Biochemist: How does a nanobody grip a surface where greasy methionines and prolines lie among charged side chains and exposed backbone? That is the problem at this site on the copper chaperone PCu(A)C from Alphaproteobacteria.

The target sequence is: MFRRLSLAIFMLTAGLASASCGSPSGELLVENAWARETPEGAPNGAIYLTIRNNTGSDDQLISAASSLARHVGLHTSGEEDGMMRMRPIDSVAIASGSTAQLKPAGDHIMLMGLEKRLEAGTRIPLTLQFEIAGEKTIDVRVIGMTDSPD

The starting nanobody is: QVQLQESGGGLVQAGGSLKLSCTASGLTSDINAMGWFRQIARKKREFVASIYLVGGKTNYLDSVKGRFIISRDDAKNTLYLQMNSLKPEDTAVYYCAAPPVGGSMGFVDEISYWGQGTQVTVSS

Predicted structure:
Amino acid sequence: MFRRLSLAIFMLTAGLASASCGSPSGELLVENAWARETPEGAPNGAIYLTIRNNTGSDDQLISAASSLARHVGLHTSGEEDGMMRMRPIDSVAIASGSTAQLKPAGDHIMLMGLEKRLEAGTRIPLTLQFEIAGEKTIDVRVIGMTDSPD
Amino acid sequence: QVQLQESGGGLVQAGGSLKLSCTASGLTSDINAMGWFRQIARKKREFVASIYLVGGKTNYLDSVKGRFIISRDDAKNTLYLQMNSLKPEDTAVYYCAAPPVGGSMGFVDEISYWGQGTQVTVSS
């Protein structure tokens, strides 16, 4: 006579369906941006810098812009048939957890059709466009002909 | 694109003179400086002399100052190194060199364009 005790243990298996997404553990940093001064009337300049990708995703530098030049392009230098050649490229790849260095005799940002010469001791703004990180505006220090960039 | 070709090397007695030439082709207005490096056997290349292509400012390695004269002929796209009072210590392969846009002759790692080199041998 009388009273069922139903102990329904509802095991709520909260399956944490958290796939371990590659969450960004850091940011994409642009460091040590420099250009060397140009002589009066020089048509072009170059910007060199370091990109450190501390994010969880591969990224690419896809373009740059400056009001000081009519056109800004990405270029590489490499040895072909025993000779160093410079050519335009569409992007600079920066794998997750890696560093890309834009340096003389390598990859660089070309300022084409300078409106005025680059003067040592000045700073110029540069806007960079990354595929994933988006837009970043940086200051580029202009160094003298014999100055070390480091 | 940019090609550098040296000539004028050879064998000379101590106290003698040589004039090196470097013919450049494919130069763009991006190149702001040119110069010379040398490589003594089994050593790193060392800076010898440079000239700015605008304004003509020159720089020299201290040990060659007053003996070597860098100059250029704009019409021929030719760089020269007049080497006087040569010493056995000047024996080396001499390289014509240029940095890329924004590079400096003062830093060997910033040089993009190298000639093939010309041997200079100074006998005692």
């Amino acid at each position: 006579m009388f009273r069922r005790l139903s102990l329904a243990i509802f095991m709520l298996t909260a399956g944490l369906a958290s796939a371990s997404c590659g969450s960004p553990s850091g940011e994409l940093l642009v460091e040590n941006a420099w250009a060397r001064e140009t002589p009066e009337g020089a048509p072009n300049g170059a910007i060199y810098l370091t990109i450190r990708n501390n994010t969880g995703s591969d990224d690419q530098l896809i373009s740059a812009a400056s009001s000081l030049a009519r056109h800004v392009g990405l270029h590489t230098s490499g040895e072909e048939d025993g000779m160093m050649r410079m050519r335009p490229i569409d992007s600079v790849a920066i794998a997750s957890g890696s560093t890309a260095q834009l340096k003389p005799a390598g990859d660089h940002i070309m300022l084409m059709g300078l409106e005025k010469r680059l003067e040592a001791g000045t700073r110029i703004p540069l806007t960079l466009q990354f595929e994933i990180a988006g837009e970043k505006t940086i200051d580029v220090r202009v160094i003298g002909m014999t100055d070390s960039p480091d | 694109q940019v090609q550098l070709q040296e000539s004028g090397g050879g064998l000379v007695q101590a106290g003698g003179s040589l004039k090196l030439s470097c013919t450049a082709s494919g130069l763009t207005s991006d190149i702001n400086a040119m110069g010379w490096f040398r490589q003594i056997a089994r050593k790193k290349r060392e800076f010898v002399a440079s000239i700015y292509l605008v304004g003509g400012k020159t720089n020299y390695l201290d040990s060659v100052k007053g003996r070597f004269i860098i100059s250029r002929d704009d019409a021929k796209n030719t760089l020269y190194l007049q080497m006087n009072s040569l010493k056995p210590e000047d024996t080396a392969v001499y390289y014509c060199a240029a940095p890329p846009v924004g590079g400096s002759m003062g830093f060997v790692d910033e040089i993009s364009y190298w000639g093939q080199g010309t041997q200079v041998t100074v006998s005692s």

Structural biologist: It has to cover the nonpolar patches without stranding polar groups. Every structure and every rise or fall in binding here is computed, with no measurement to confirm it. Numbering runs sequentially along each chain, not by an antibody scheme, and each candidate is compared with its parent, the best design so far.

Biochemist: What happens with S29N in CDR1 and V101F in CDR3?

Structural biologist: Computed binding goes down sharply. In the parent, S29 touches target P43, while V101 rests against target G45, A46 and M110 and makes a backbone hydrogen bond to Y48. Phenylalanine may be too bulky there, but the candidate has no reliable pose, and either mutation could be responsible.

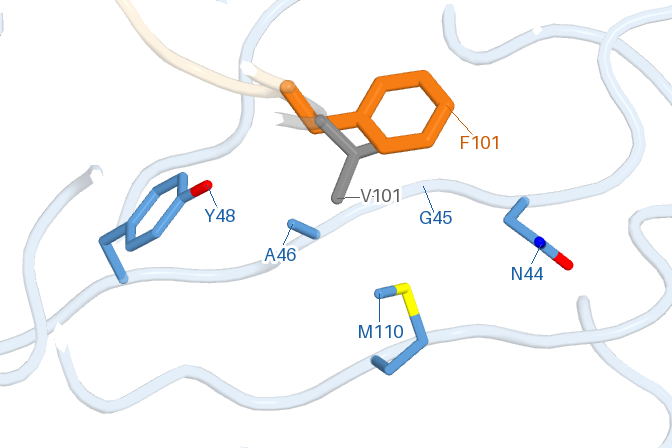
V101F beside target G45, A46, Y48 and M110, with the old side chain gray, the new one orange and target residues blue. These views use one predicted model apiece and draw its polar contacts as dashes; the discussion ignores those that don't recur across predictions.

Biochemist: And Y52V in CDR2 with F107V in CDR3?

Structural biologist: A large predicted loss. The parent's Y52 lies against target M145, and its F107 along target T146, D147 and S148. Short valines may fail to reach those surfaces, though no trustworthy complex emerges to show it.

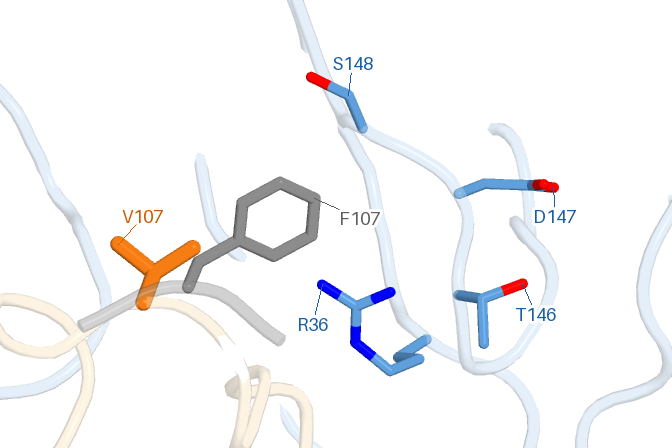
F107V near target T146, D147 and S148.

Biochemist: What about S104G in CDR3?

Structural biologist: Computed binding goes up, making this the parent. Serine contacts target R36 and hydrogen-bonds to the M145 backbone, whereas glycine only grazes both. Elsewhere, binder Y52 gains a hydrogen bond to target E37 and contact with P39, and binder K57 forms a salt bridge with E37. Contacts with target M83, P43 and A46 drop away. Glycine's flexibility may let the nanobody settle differently.

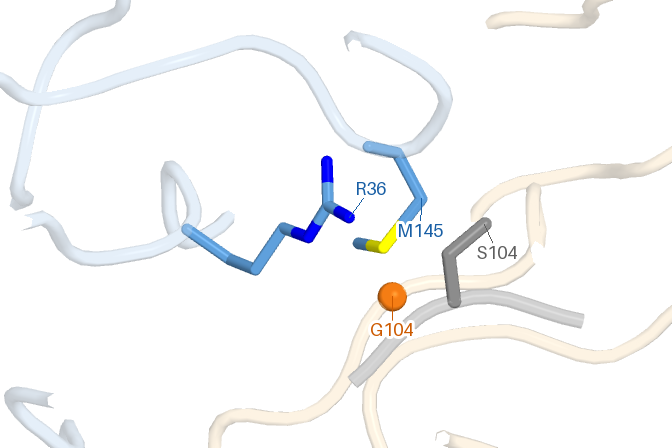
S104G with target R36 and M145.

Biochemist: Suppose the serine returns, G104S, alongside Y52H?

Structural biologist: The predicted loss is large. Serine recovers its hydrogen bond, but histidine scarcely reaches target M145 and gives up tyrosine's contacts with E37 and P39. Binder M105 also loses its packing and backbone hydrogen bond with target M145. Both mutations may contribute.

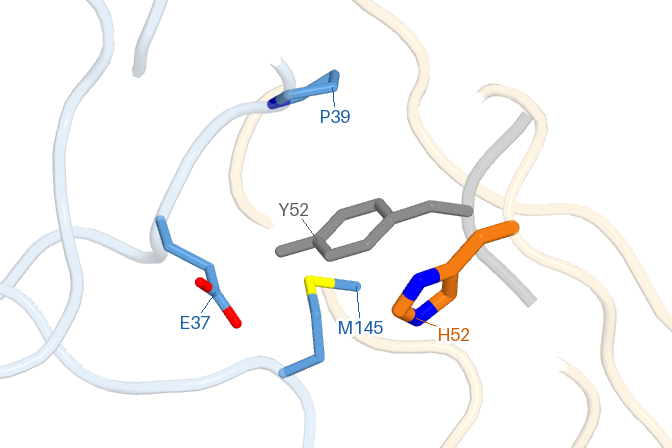
Y52H beside target E37, P39 and M145.

Biochemist: How does F107H fare alone?

Structural biologist: It lowers computed binding. Phenylalanine leans on target D147 and S148, while histidine finds no lasting contact. The smaller, more polar ring probably has less to gain by leaving water.

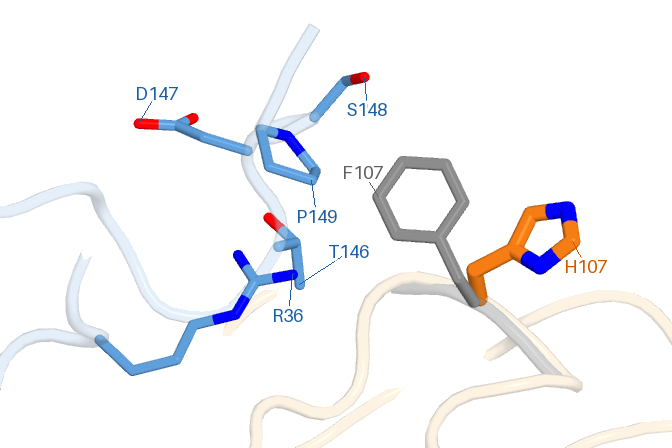
F107H near target D147, S148 and P149.

Biochemist: And F107L?

Structural biologist: A predicted gain, which is carried forward. Leucine trades target D147 and S148 for P149, and binder G106 gains a backbone-to-backbone hydrogen bond with target M145. Leucine seems to suit the nonpolar proline ring while letting the neighbouring backbones pair.

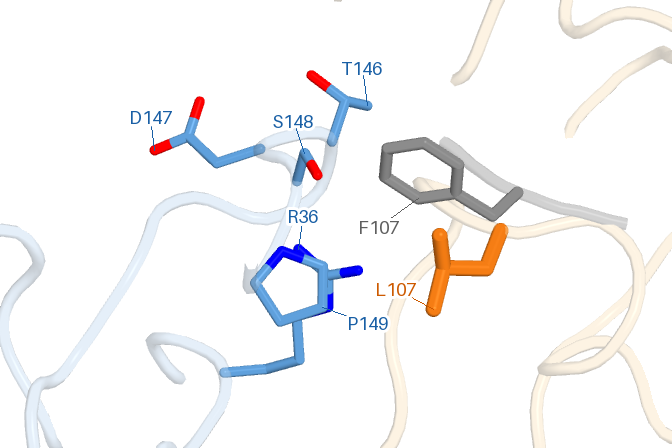
F107L near target D147, S148 and P149.

Biochemist: What do G103I and G106W do, both in CDR3?

Structural biologist: Computed binding falls steeply. The parent's G103 just brushes target R36, Y48 and M145, and its G106 makes that backbone bond. Bulky replacements could crowd the interface or distort the loop, but without a dependable pose that remains a guess.

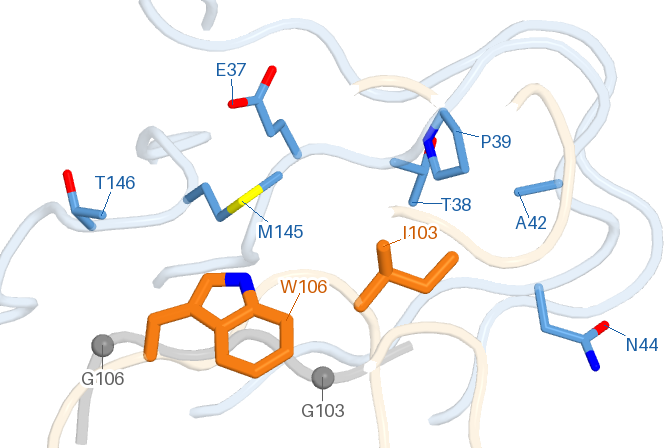
G103I and G106W with target E37, P39, N44, M145 and T146.

Biochemist: What about S112Q, toward the end of CDR3?

Structural biologist: It brings a predicted loss. Glutamine keeps serine's contact with target M84 and adds a hydrogen bond to that residue's backbone, so the contacts don't explain the result.

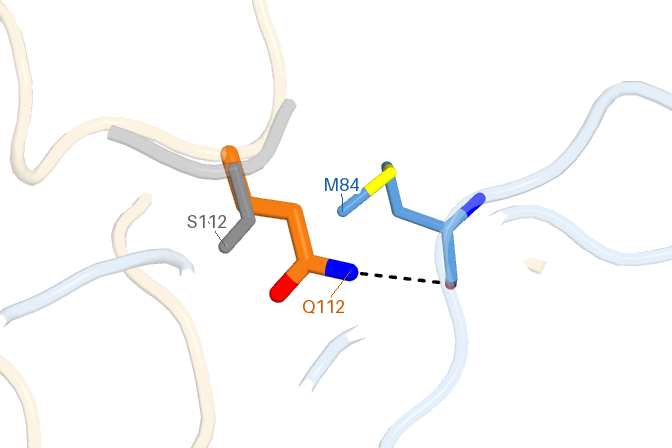
S112Q beside target M84.

Biochemist: And Y52F together with P100D in CDR3?

Structural biologist: Computed binding rises, and both mutations stay. Phenylalanine lacks tyrosine's hydrogen bond to target E37 but still covers E37, P39 and M145, adding T38. The hydroxyl therefore looks dispensable. Binder P100 has no stable contact, and aspartate only skims target S77 and M86. Neither mutation can be credited alone.

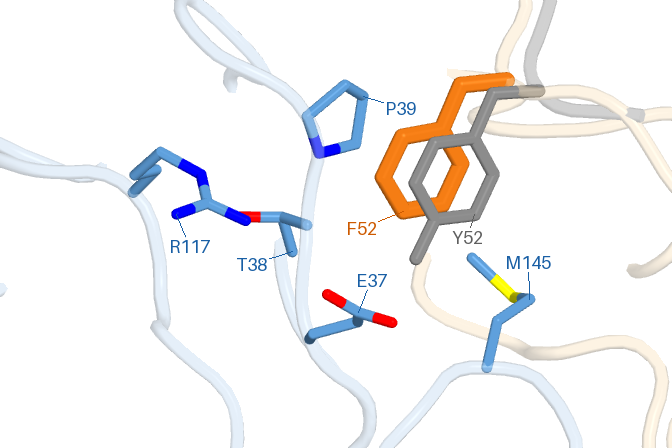
Y52F among target E37, T38, P39 and M145.

Biochemist: How about A33S in CDR1 with D100Y?

Structural biologist: Down goes computed binding. Tyrosine reaches target M84 and M86, and binder Q1 picks up target M83. However, serine hardly touches target M145, where alanine sits against it, and binder M105 loses its packing there too. Covering M145 may matter more than the added contacts, though the two mutations aren't separated.

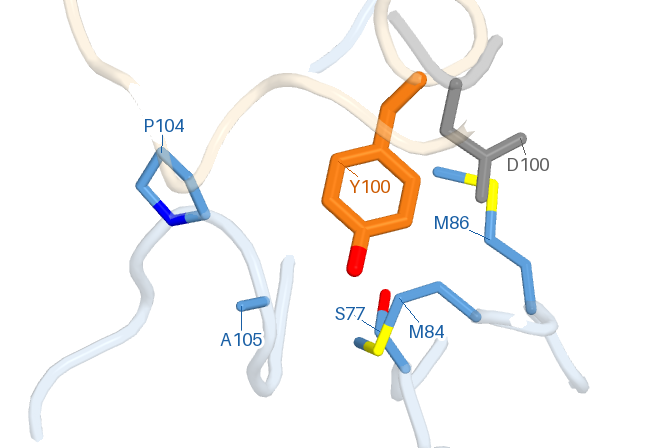
D100Y near target S77, M84 and M86.

Biochemist: What does F52I do?

Structural biologist: Computed binding is essentially unchanged, so the parent keeps phenylalanine. Isoleucine holds on to target P39 and M145 while letting go of E37 and T38. That suggests nonpolar contact with the proline and methionine is this position's main job, and that it needs no aromatic ring.

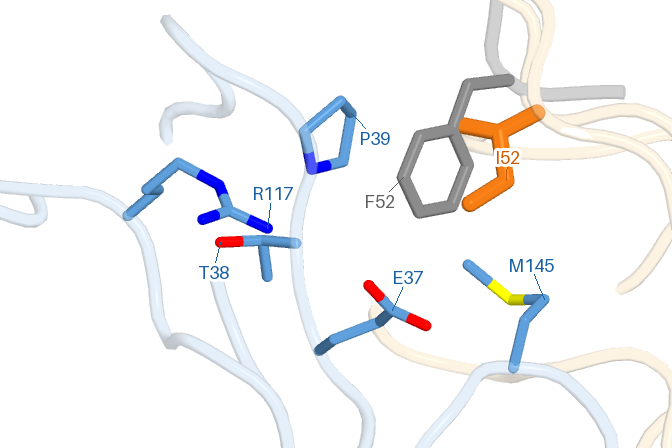
F52I among target E37, T38, P39 and M145.

Biochemist: And F52M with D100E?

Structural biologist: This pair gives a predicted gain and becomes the parent. Methionine retains contact with target E37, P39 and M145, though not T38. Glutamate, one carbon longer than aspartate, exchanges glancing contacts for hydrogen bonds to target Y48 and the A105 backbone, and lies against target P104. The extra reach plausibly helps, but so might methionine's flexible fit.

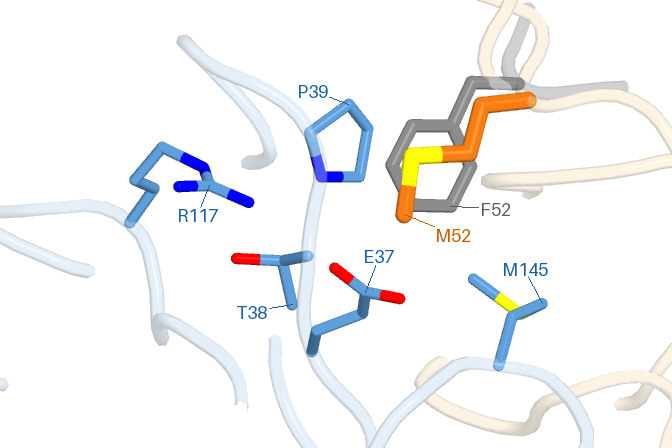
F52M among target E37, T38, P39 and M145.

Biochemist: What comes of S50F in CDR2 with G106D?

Structural biologist: A large drop in computed binding. Phenylalanine presses on target M145 and T146, which serine only approaches. Aspartate also touches T146, but glycine's backbone bond to M145 is gone. Binder A33, M52 and N59 lose their respective contacts with target M145, E37 and T146, as though the added bulk displaces its neighbours.

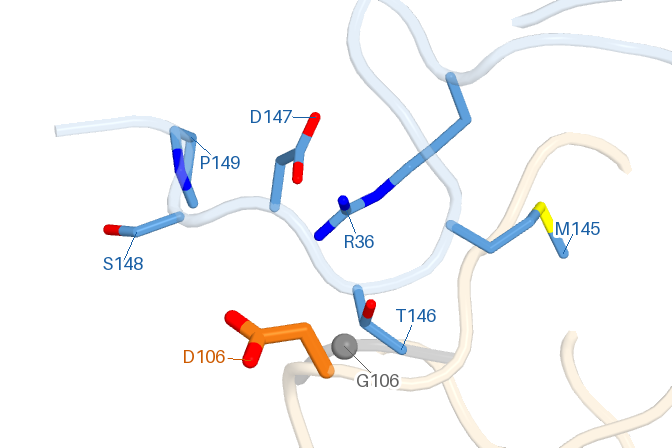
G106D near target R36, M145 and T146.

Biochemist: And G106P by itself?

Structural biologist: The predicted loss is again large. Proline touches target T146, but it has no amide hydrogen to donate, and the backbone bond to M145 disappears. So do the salt bridge from binder K57 and the contact from binder M52 to target E37, along with framework F47's contact with target T146. New hydrogen bonds to target N44 and S77 apparently cannot compensate. Glycine probably permits a close backbone approach that its replacements disturb.

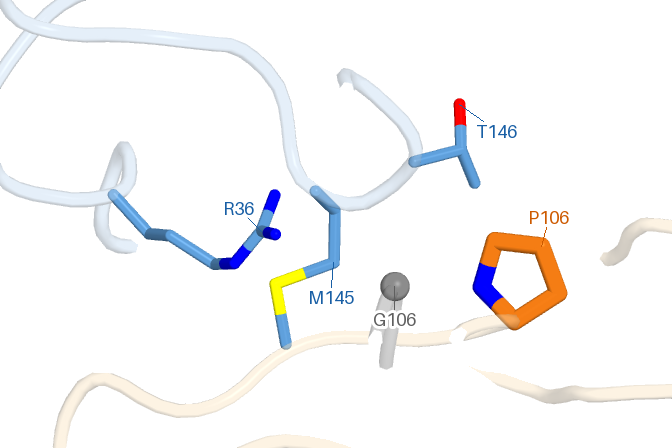
G106P near target R36, M145 and T146.

Biochemist: What about D109I and E110M in CDR3?

Structural biologist: Computed binding goes far down. Both acidic residues rest against target P104 in the parent, and E110 forms a salt bridge with target R36. Isoleucine makes no persistent contact, while the new methionine shifts to target P149. Binder E100 loses its hydrogen bonds to target Y48 and A105, and binder G106 its bond to target M145. Removing the arginine's charge partner is a likely cause, although it isn't isolated.

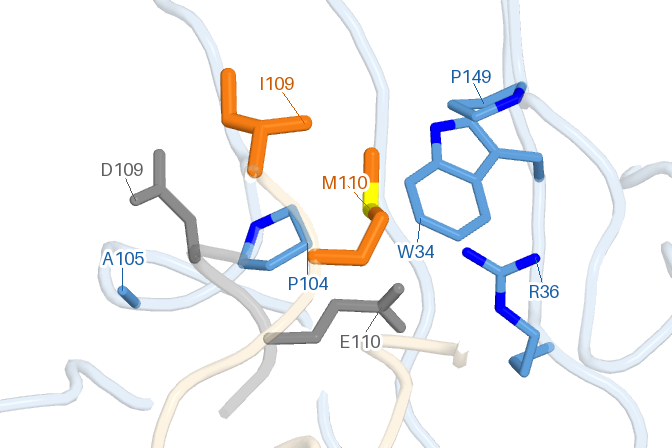
E110M and D109I with target R36, P104 and P149.

Biochemist: Which design comes out best overall?

Structural biologist: The one carrying Y52M, P100E, S104G and F107L. It shows a large predicted gain over the start, with a confidently modelled interface.

Its sequence is: QVQLQESGGGLVQAGGSLKLSCTASGLTSDINAMGWFRQIARKKREFVASIMLVGGKTNYLDSVKGRFIISRDDAKNTLYLQMNSLKPEDTAVYYCAAPEVGGGMGLVDEISYWGQGTQVTVSS

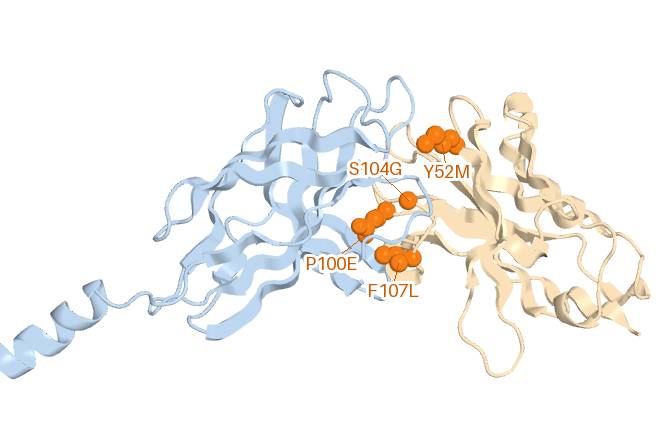
The whole final complex, target pale blue and binder pale orange, with side chains that differ from the start as orange spheres.

Biochemist: So what does this target want from a binder?

Structural biologist: The predictions favor enclosing target M145, with binder A33, M52 and M105 packed against it and the backbones of binder M105 and G106 hydrogen-bonded to its own. They favor glycine at binder positions 104 and 106, and leucine at 107, which in the final model meets target W34 and P149. At binder position 52, a nonpolar side chain spanning target P39 and M145 serves well, whether methionine, phenylalanine or isoleucine. Binder V101 supplies compact nonpolar contact with target N44, M86 and M110.

Around that core, the favored design pairs binder K57 with target E37, binder E110 with target R36, and binder E100 with target Y48 and the A105 backbone. The predictions argue against histidine at binder position 107 and proline at 106. Less directly, since the mutations come in pairs, they also discourage bulk at the CDR3 glycines, polar substitutions beside target M145, and stripping the acidic residues from CDR3.